The target is an SDR family NAD(P)-dependent oxidoreductase from Aeromicrobium.

Target sequence: MAADRIVVGSAGDDTGARTIARRLRDEGHEIVFVGGRQSPEQLAATAVAEDAVRVVVDAGSSDAQRVRDALHALGAGDITVEPAV

Starting antibody Fv: VH: QVQLVQSGAEVKKPGSSVKVSCKASGGTFKYFAISWVRQAPGQGLEWMGGIIVIYGSTNYAQKFQGRVTITADESTSTAYMELSSLRSEDTAVYYCARQHIIFANGGFQFKNVLGIWGQGTTVTVSS VL: QSALTQPASVSASPGQSITISCTGTSSELGDSNEVSWYQQHPGKAPKLLIFDVDLQSSGVSHRFSGSKSGNTASLTISGLQAEDEADYYCSSLLSDGKVVFGTGTKVTVL

Here is the predicted structure of the unmutated complex.
Amino acid sequence: MAADRIVVGSAGDDTGARTIARRLRDEGHEIVFVGGRQSPEQLAATAVAEDAVRVVVDAGSSDAQRVRDALHALGAGDITVEPAV
Amino acid sequence: QVQLVQSGAEVKKPGSSVKVSCKASGGTFKYFAISWVRQAPGQGLEWMGGIIVIYGSTNYAQKFQGRVTITADESTSTAYMELSSLRSEDTAVYYCARQHIIFANGGFQFKNVLGIWGQGTTVTVSS
Amino acid sequence: QSALTQPASVSASPGQSITISCTGTSSELGDSNEVSWYQQHPGKAPKLLIFDVDLQSSGVSHRFSGSKSGNTASLTISGLQAEDEADYYCSSLLSDGKVVFGTGTKVTVL
Repeated sequence: MAADRIVVGSAGDDTGARTIARRLRDEGHEIVFVGGRQSPEQLAATAVAEDAVRVVVDAGSSDAQRVRDALHALGAGDITVEPAV
Repeated sequence: QVQLVQSGAEVKKPGSSVKVSCKASGGTFKYFAISWVRQAPGQGLEWMGGIIVIYGSTNYAQKFQGRVTITADESTSTAYMELSSLRSEDTAVYYCARQHIIFANGGFQFKNVLGIWGQGTTVTVSS
Repeated sequence: QSALTQPASVSASPGQSITISCTGTSSELGDSNEVSWYQQHPGKAPKLLIFDVDLQSSGVSHRFSGSKSGNTASLTISGLQAEDEADYYCSSLLSDGKVVFGTGTKVTVL
């Protein structure tokens, strides 16, 4: 199973995002942890710059959609976005 | 997947300069941040400086300000570190490393994560 | 520019746990979550172990854990194994974007 390079962050505090980052790392993925208080635009720009294939956001589905919109605006709509569960 | 391959060992005289290369493969080099770290024999790691390639912007440790120049060439995916006015205490292994970045405050900023390291380049300064 | 302070050496027997301290000023450590730890075996490049205070890098065992309280960051190695014998460095990012490393700690497995 191929390892992904994943940006993990949160719009709020980073407690949940750290738990998610640790889980995804344990599954064999490479984590770019951006922490909390991140806007959708910040997450999208970081994901493009770090060559990520996925963004995982510790937030509701509406925040995930805002990240997708930001990625599309950057021409990077092929980067997948997941809300944390 | 990202690899950093450095130029070979150098033997230099005091007062000369050395330029070490760090060629990247994989990833998108224009978005790389590259740090240079040296280690004298039997000593610890010492950060010299870094560059954010897309901006060409550099930041140098105070100790090396005025003697170090870090550059990057996007066309060859290669970063360089040049250290001038060499002294015997500059004898060390010189490493390049890819440093993570984030977009914040209107631009890319360093994260303190040096995840990929070159193999090191030994520079010996002797008379 | 000063280095972060680490003990010069720490030793313990296989299976034991050790903790390596890394101390700096508030501007170097207290105010920053940009703390990382590196392992270096003789003749090898450093390897990232821990980043952002307490997150293990890809492929790093949970035997390695990090924490920070006040102006002190800590690396704990539990279940000490022979291959853990190496040098260990903490590092922090200053507000002006400069990186600082600790003085380094040699871990010896008895």

Every structure and every effect on binding described here comes from computation, not from an experiment.

## H:p.Tyr31Val + L:p.Asp52Met

H: and L: mark the antibody's heavy and light chains, each numbered sequentially; unprefixed positions belong to the target. H:Tyr31, in CDR-H1, rests on the helix residues Val48 and Ala49. L:Asp52, in CDR-L2, touches Phe33 and makes a backbone hydrogen bond to Arg18. What do valine and methionine here do to target engagement?

They are predicted to weaken it, so the starting design remains the parent. Methionine preserves the aspartate's contacts, but valine misses Val48, and H:Arg98 loses its salt bridge to Asp51. Poorer coverage of the helix is a plausible cause.

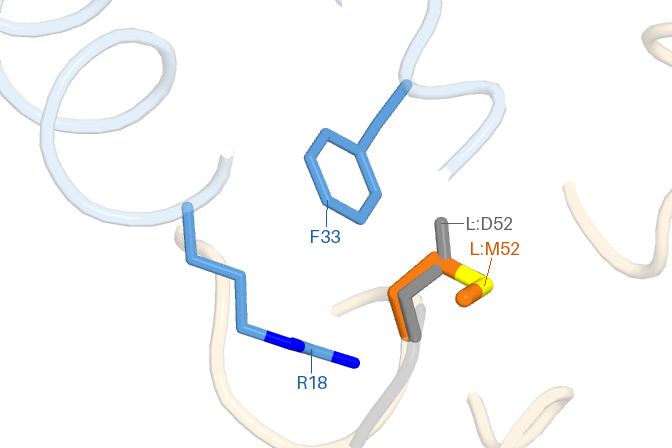
L:p.Asp52Met beside Arg18 and Phe33, with the old side chain gray, the new one orange and target residues blue. Only one of the repeated predictions is pictured each time, with dashes for its possible hydrogen bonds; the text goes by what most predictions agree on, which may be fewer bonds.

## H:p.Phe108Gly + L:p.Asp52Glu

H:Phe108, in CDR-H3, lies against Ala49, while L:Asp52 meets Arg18 and Phe33. With the ring removed and the acid lengthened, does binding match, exceed or fall short of the parent's?

It falls far short in the prediction, and no reliable binding arrangement emerges. Glycine may cost packing and loosen the loop, though this pair cannot separate the swaps.

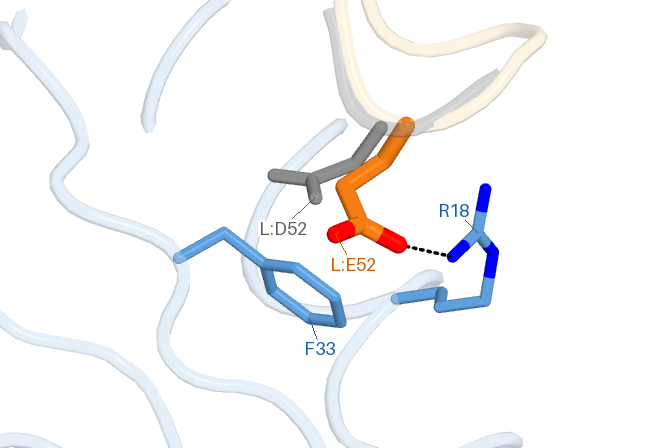
L:p.Asp52Glu with the target's Arg18 and Phe33.

## H:p.Phe103Tyr + H:p.Phe108Tyr

In CDR-H3, H:Phe103 touches Ala45 and makes a backbone hydrogen bond to Thr46, and H:Phe108 covers Ala49. Does adding a hydroxyl to each ring make a stronger binder or a weaker one?

A stronger one, as modelled, and it becomes the parent. H:Tyr103 adds contact with Gln42, while H:Tyr108 now leans on Ala45 and hydrogen-bonds to its backbone. Together they seem to fit the helix well enough to outweigh a lost hydrogen bond between L:Gln56 and Arg22.

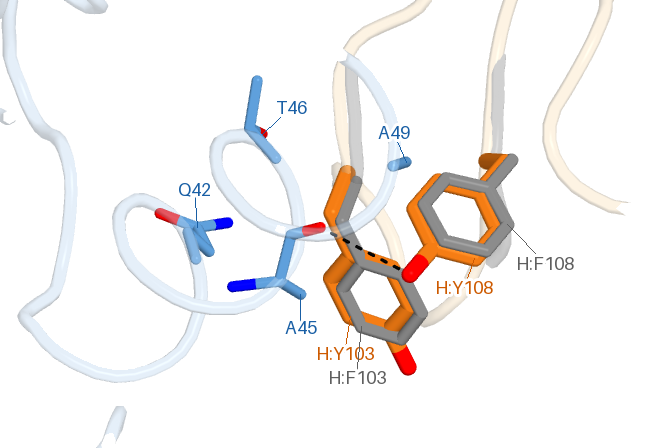
H:p.Phe103Tyr + H:p.Phe108Tyr with the target's Gln42, Ala45, Thr46 and Ala49.

## H:p.Tyr31Gln + L:p.Ser57Thr

H:Tyr31 covers Val48 and Ala49, and L:Ser57, in CDR-L2, makes a backbone hydrogen bond to Arg25. Is the glutamine and threonine version a better binder than the parent?

No, it is predicted to be much poorer, with no convincing placement on the target. Polar glutamine may suit the nonpolar patch badly, or threonine's branch may disturb its loop.

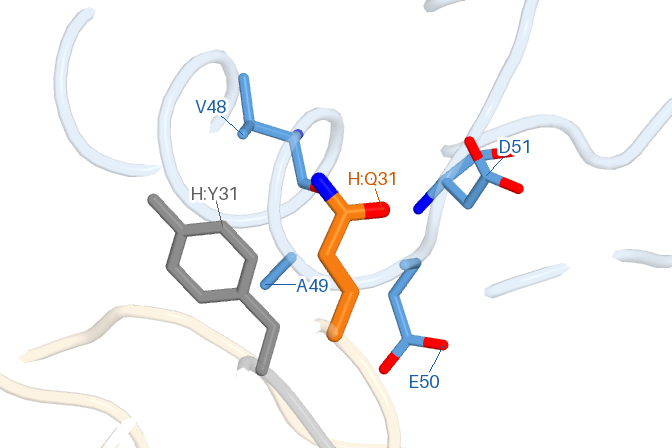
H:p.Tyr31Gln with the target's Val48, Ala49, Glu50 and Asp51.

## H:p.Tyr31Pro + H:p.Tyr103Pro

Both tyrosines lie along the same helix, H:Tyr31 at Val48 and Ala49, and H:Tyr103 at Gln42, Ala45 and Thr46. How does a double proline mutant fare?

It fares far worse computationally, and its position on the target is uncertain. The swaps remove both aromatic rings and restrict the backbone, probably harming packing and loop shape.

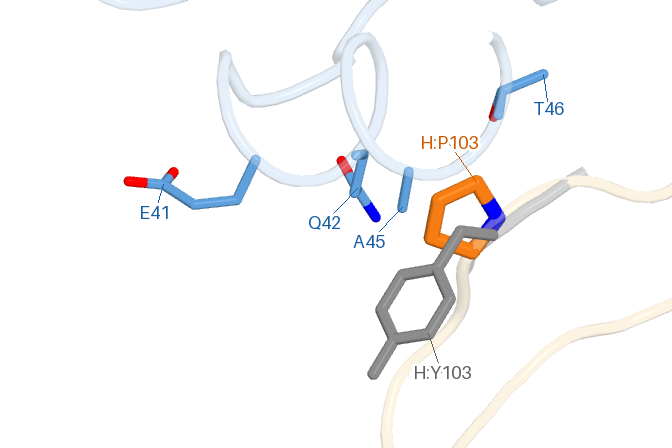
H:p.Tyr103Pro with the target's Glu41, Gln42, Ala45 and Thr46.

## L:p.Gln56Leu

In the parent, L:Gln56 of CDR-L2 only grazes Arg22 and Arg25. What does leucine mean for engagement?

Stronger engagement is expected, and the swap is carried forward. L:Leu56 settles against Arg25, probably using the hydrocarbon stretch of the arginine's side chain. That apparently outweighs losing a hydrogen bond from H:His100 to Arg5 and packing between L:His62 and Asp26.

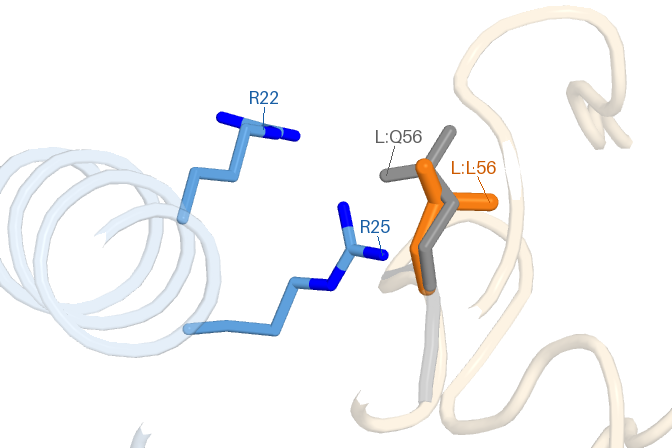
L:p.Gln56Leu with the target's Arg22 and Arg25.

## H:p.Arg98Leu

H:Arg98, in CDR-H3, forms salt bridges with Glu50 and Asp51 and hydrogen-bonds to the backbone of Ala49, but also sits near the positive Arg5. Does leucine retain the parent's binding, exceed it or fall short?

Predicted binding falls far short, with no dependable complex. Pairing with the acids seems to matter much more than relieving any repulsion from Arg5.

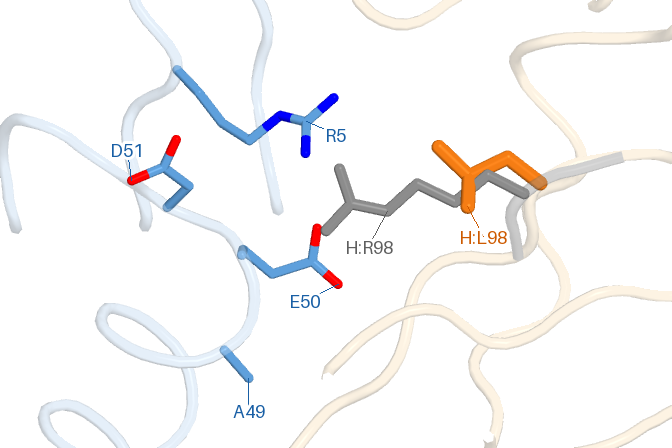
H:p.Arg98Leu with the target's Arg5, Ala49, Glu50 and Asp51.

## H:p.Gly107Arg + L:p.Asp52Glu

H:Gly107, in CDR-H3, has no lasting target contact. L:Asp52 touches Phe33 and has its backbone hydrogen bond to Arg18. Is this mutant stronger or weaker than the parent?

It is computed to be stronger, and both swaps are kept. L:Glu52 preserves those contacts and adds a salt bridge to Arg18, presumably through its longer reach. H:Arg107 finds no steady partner, so the bridge is the likelier explanation, though an indirect contribution from the arginine remains possible.

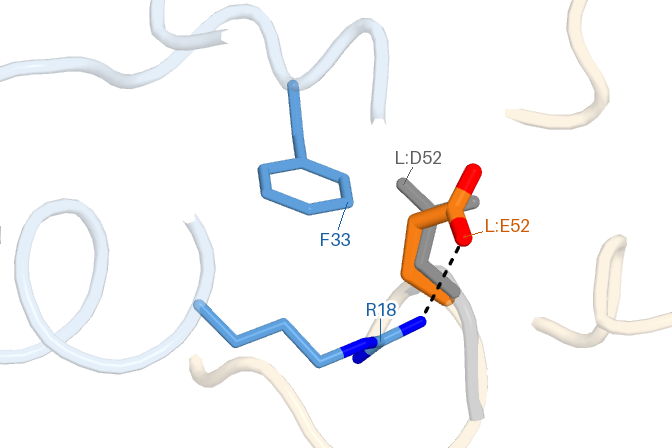
L:p.Asp52Glu with the target's Arg18 and Phe33.

## H:p.Tyr103Phe + L:p.Ser58Pro

H:Tyr103 meets Gln42, Ala45 and Thr46, while L:Ser58 of CDR-L2 just brushes Arg25, Gly28, His29 and Glu30. Does restoring phenylalanine and adding proline give a better binder?

No, the prediction is for a much poorer one. H:Phe103 keeps the tyrosine's contacts and L:Pro58 rests on Glu30, so contacts do not explain the drop. Proline may strain the light-chain loop, or the missing hydroxyl may matter.

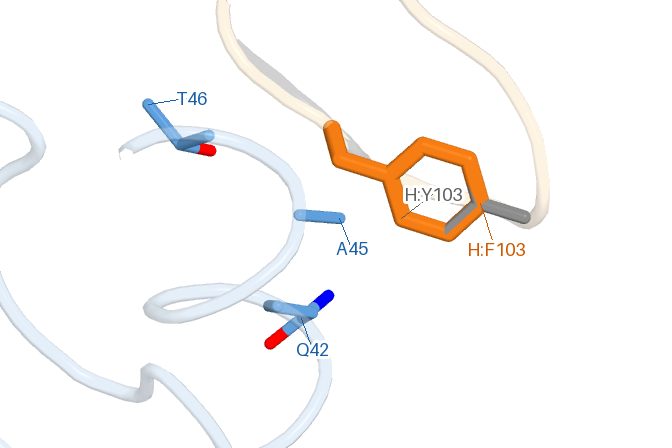
H:p.Tyr103Phe with the target's Gln42, Ala45 and Thr46.

## H:p.Tyr31Arg + H:p.Tyr103Glu

Charged residues now replace H:Tyr31, on Val48 and Ala49, and H:Tyr103, on Gln42, Ala45 and Thr46. How does this mutant fare against the target?

It fares worse in the model. Both new residues keep the same partners, leaving the cause unclear. One possibility is the cost of drawing charges out of water onto an uncharged surface.

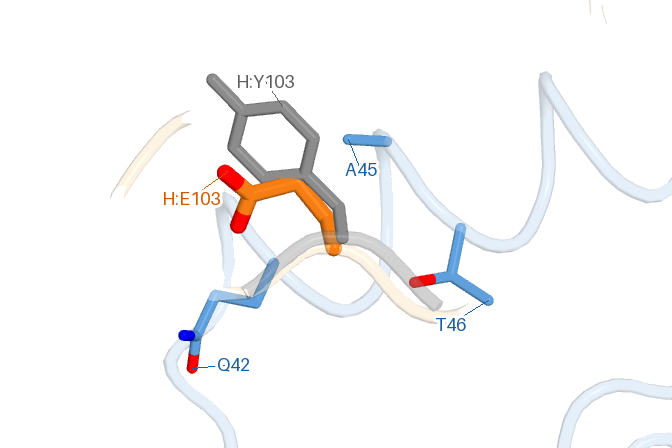
H:p.Tyr103Glu with the target's Gln42, Ala45 and Thr46.

## H:p.His100Glu + L:p.Glu52Asp

H:His100, in CDR-H3, sits against Val32 and Glu50, and L:Glu52 pairs with Arg18 beside Phe33. What happens to engagement when the first turns acidic and the second shortens?

It is predicted to weaken sharply. H:Glu100 gains a salt bridge to Arg5 but puts its charge beside the negative Glu50. L:Asp52 loses the Arg18 salt bridge, and H:Arg98 its hydrogen bond to Ala49. These costs appear to exceed the benefit of new contacts from H:Ile102, H:Lys111 and L:Leu55.

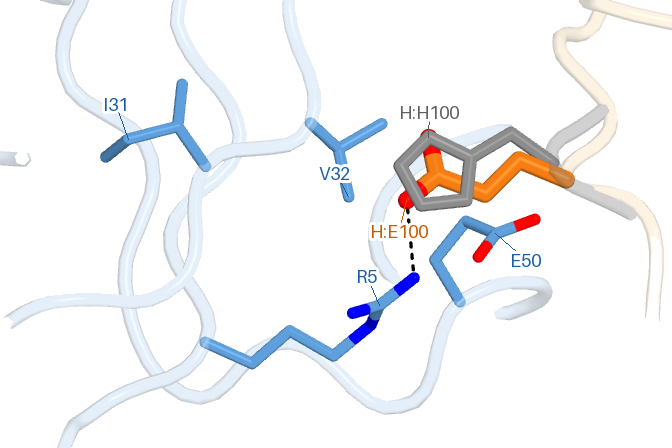
H:p.His100Glu with the target's Arg5, Ile31, Val32 and Glu50.

## H:p.Ala104Leu

H:Ala104, in CDR-H3, scarcely reaches Gln42. Does a larger leucine exceed, retain or fall short of the parent's binding?

It roughly retains the predicted binding, and the parent stays. H:Leu104 only skims Gln38 and Gln42, suggesting that extra bulk has little to grip here.

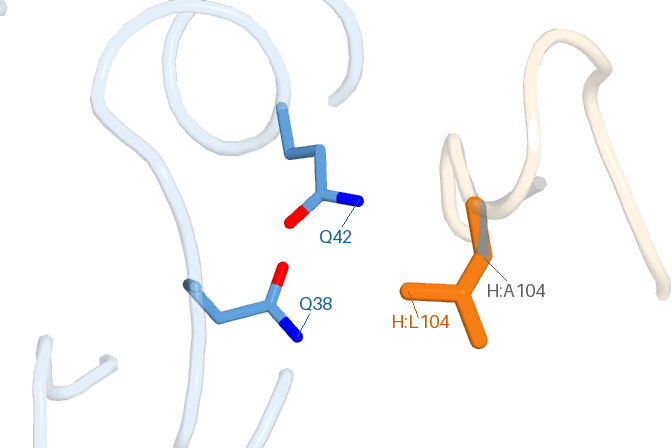
H:p.Ala104Leu with the target's Gln38 and Gln42.

## H:p.Tyr31Asp + H:p.Tyr108Phe

H:Tyr31 covers Val48 and Ala49. H:Tyr108 lies on Ala45 and Ala49, hydrogen-bonding to the former's backbone. Do aspartate and phenylalanine make a stronger binder or a weaker one?

A far weaker one, by prediction, without a trustworthy bound structure. Aspartate may be repelled by nearby Glu50 and Asp51, and phenylalanine lacks the hydroxyl for that hydrogen bond. Either could contribute.

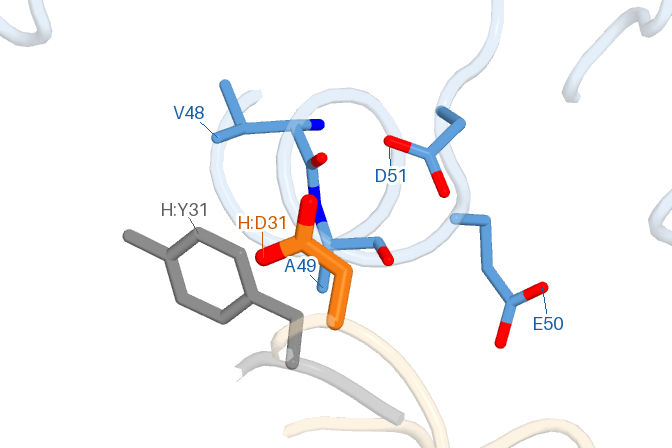
H:p.Tyr31Asp overlaid on the parent's pose, with the target's Val48, Ala49, Glu50 and Asp51.

## L:p.Leu55Tyr

L:Leu55, in CDR-L2, nestles against Arg22 on a helix and Phe33 on a strand. Is the tyrosine version the better binder?

No, it is expected to be far poorer, and the model cannot place it with confidence. The longer, rigid ring probably does not fit where leucine does.

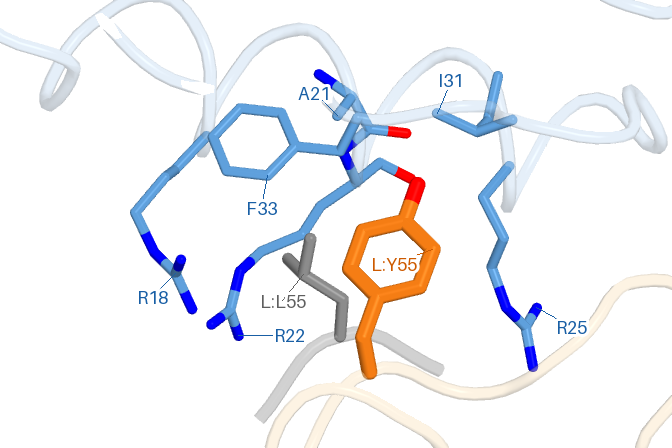
L:p.Leu55Tyr with the target's Arg18, Ala21, Arg22, Arg25, Ile31 and Phe33.

## H:p.Arg98Asn + H:p.Tyr108Ile

H:Arg98 holds Glu50, Asp51 and the Ala49 backbone, while H:Tyr108 engages Ala45 and Ala49. How does a mutant with asparagine and isoleucine fare?

Far worse in the prediction, with no well-defined complex. Neutral asparagine cannot form the salt bridges, which echoes the leucine result at this position, and isoleucine gives up both ring and hydroxyl.

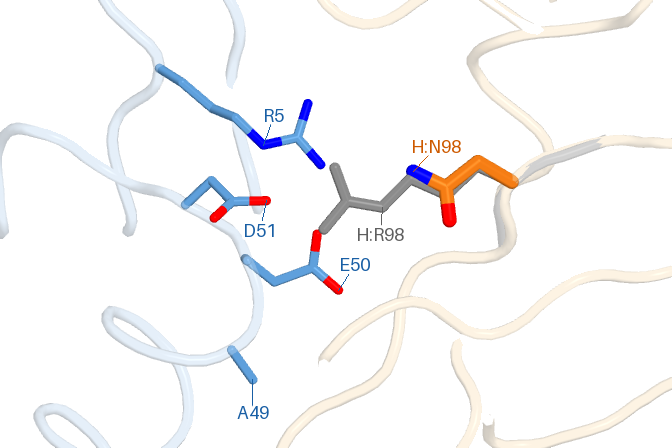
H:p.Arg98Asn overlaid on the parent's pose, with the target's Arg5, Ala49, Glu50 and Asp51.

## What this target wants

The best design carries H:p.Phe103Tyr + H:p.Gly107Arg + H:p.Phe108Tyr + L:p.Asp52Glu + L:p.Gln56Leu. It is predicted to bind far better than the start, with a confidently modelled interface.

Final sequence: VH: QVQLVQSGAEVKKPGSSVKVSCKASGGTFKYFAISWVRQAPGQGLEWMGGIIVIYGSTNYAQKFQGRVTITADESTSTAYMELSSLRSEDTAVYYCARQHIIYANGRYQFKNVLGIWGQGTTVTVSS VL: QSALTQPASVSASPGQSITISCTGTSSELGDSNEVSWYQQHPGKAPKLLIFEVDLLSSGVSHRFSGSKSGNTASLTISGLQAEDEADYYCSSLLSDGKVVFGTGTKVTVL

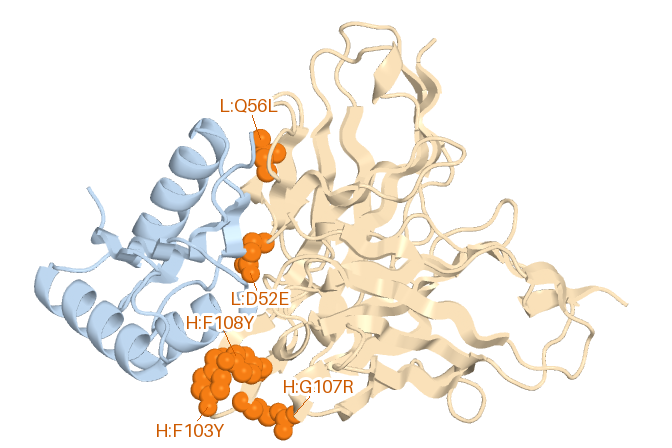
The final complex, with the target pale blue, the binder pale orange and side chains that differ from the start as orange spheres.

On the heavy chain, the predictions favor aromatic rings along the helix from Gln42 to Ala49: H:Tyr31, H:Tyr103 and H:Tyr108, although none was varied alone. They also favor the positive H:Arg98 against Glu50 and Asp51, with H:His100 retained nearby.

On the light chain, they favor meeting the arginine-rich helix with both charge and nonpolar packing. L:Glu52 reaches Arg18, the unvaried L:Asp54 pairs with Arg18 and Arg22, and L:Leu55 and L:Leu56 cover Arg22, Phe33 and Arg25.

The clearest predicted liabilities are removing the charge of H:Arg98 and enlarging L:Leu55 to tyrosine. Paired swaps also argue, less directly, against an acid beside Glu50, proline in the contact loops, and small or charged replacements for the helix-facing rings.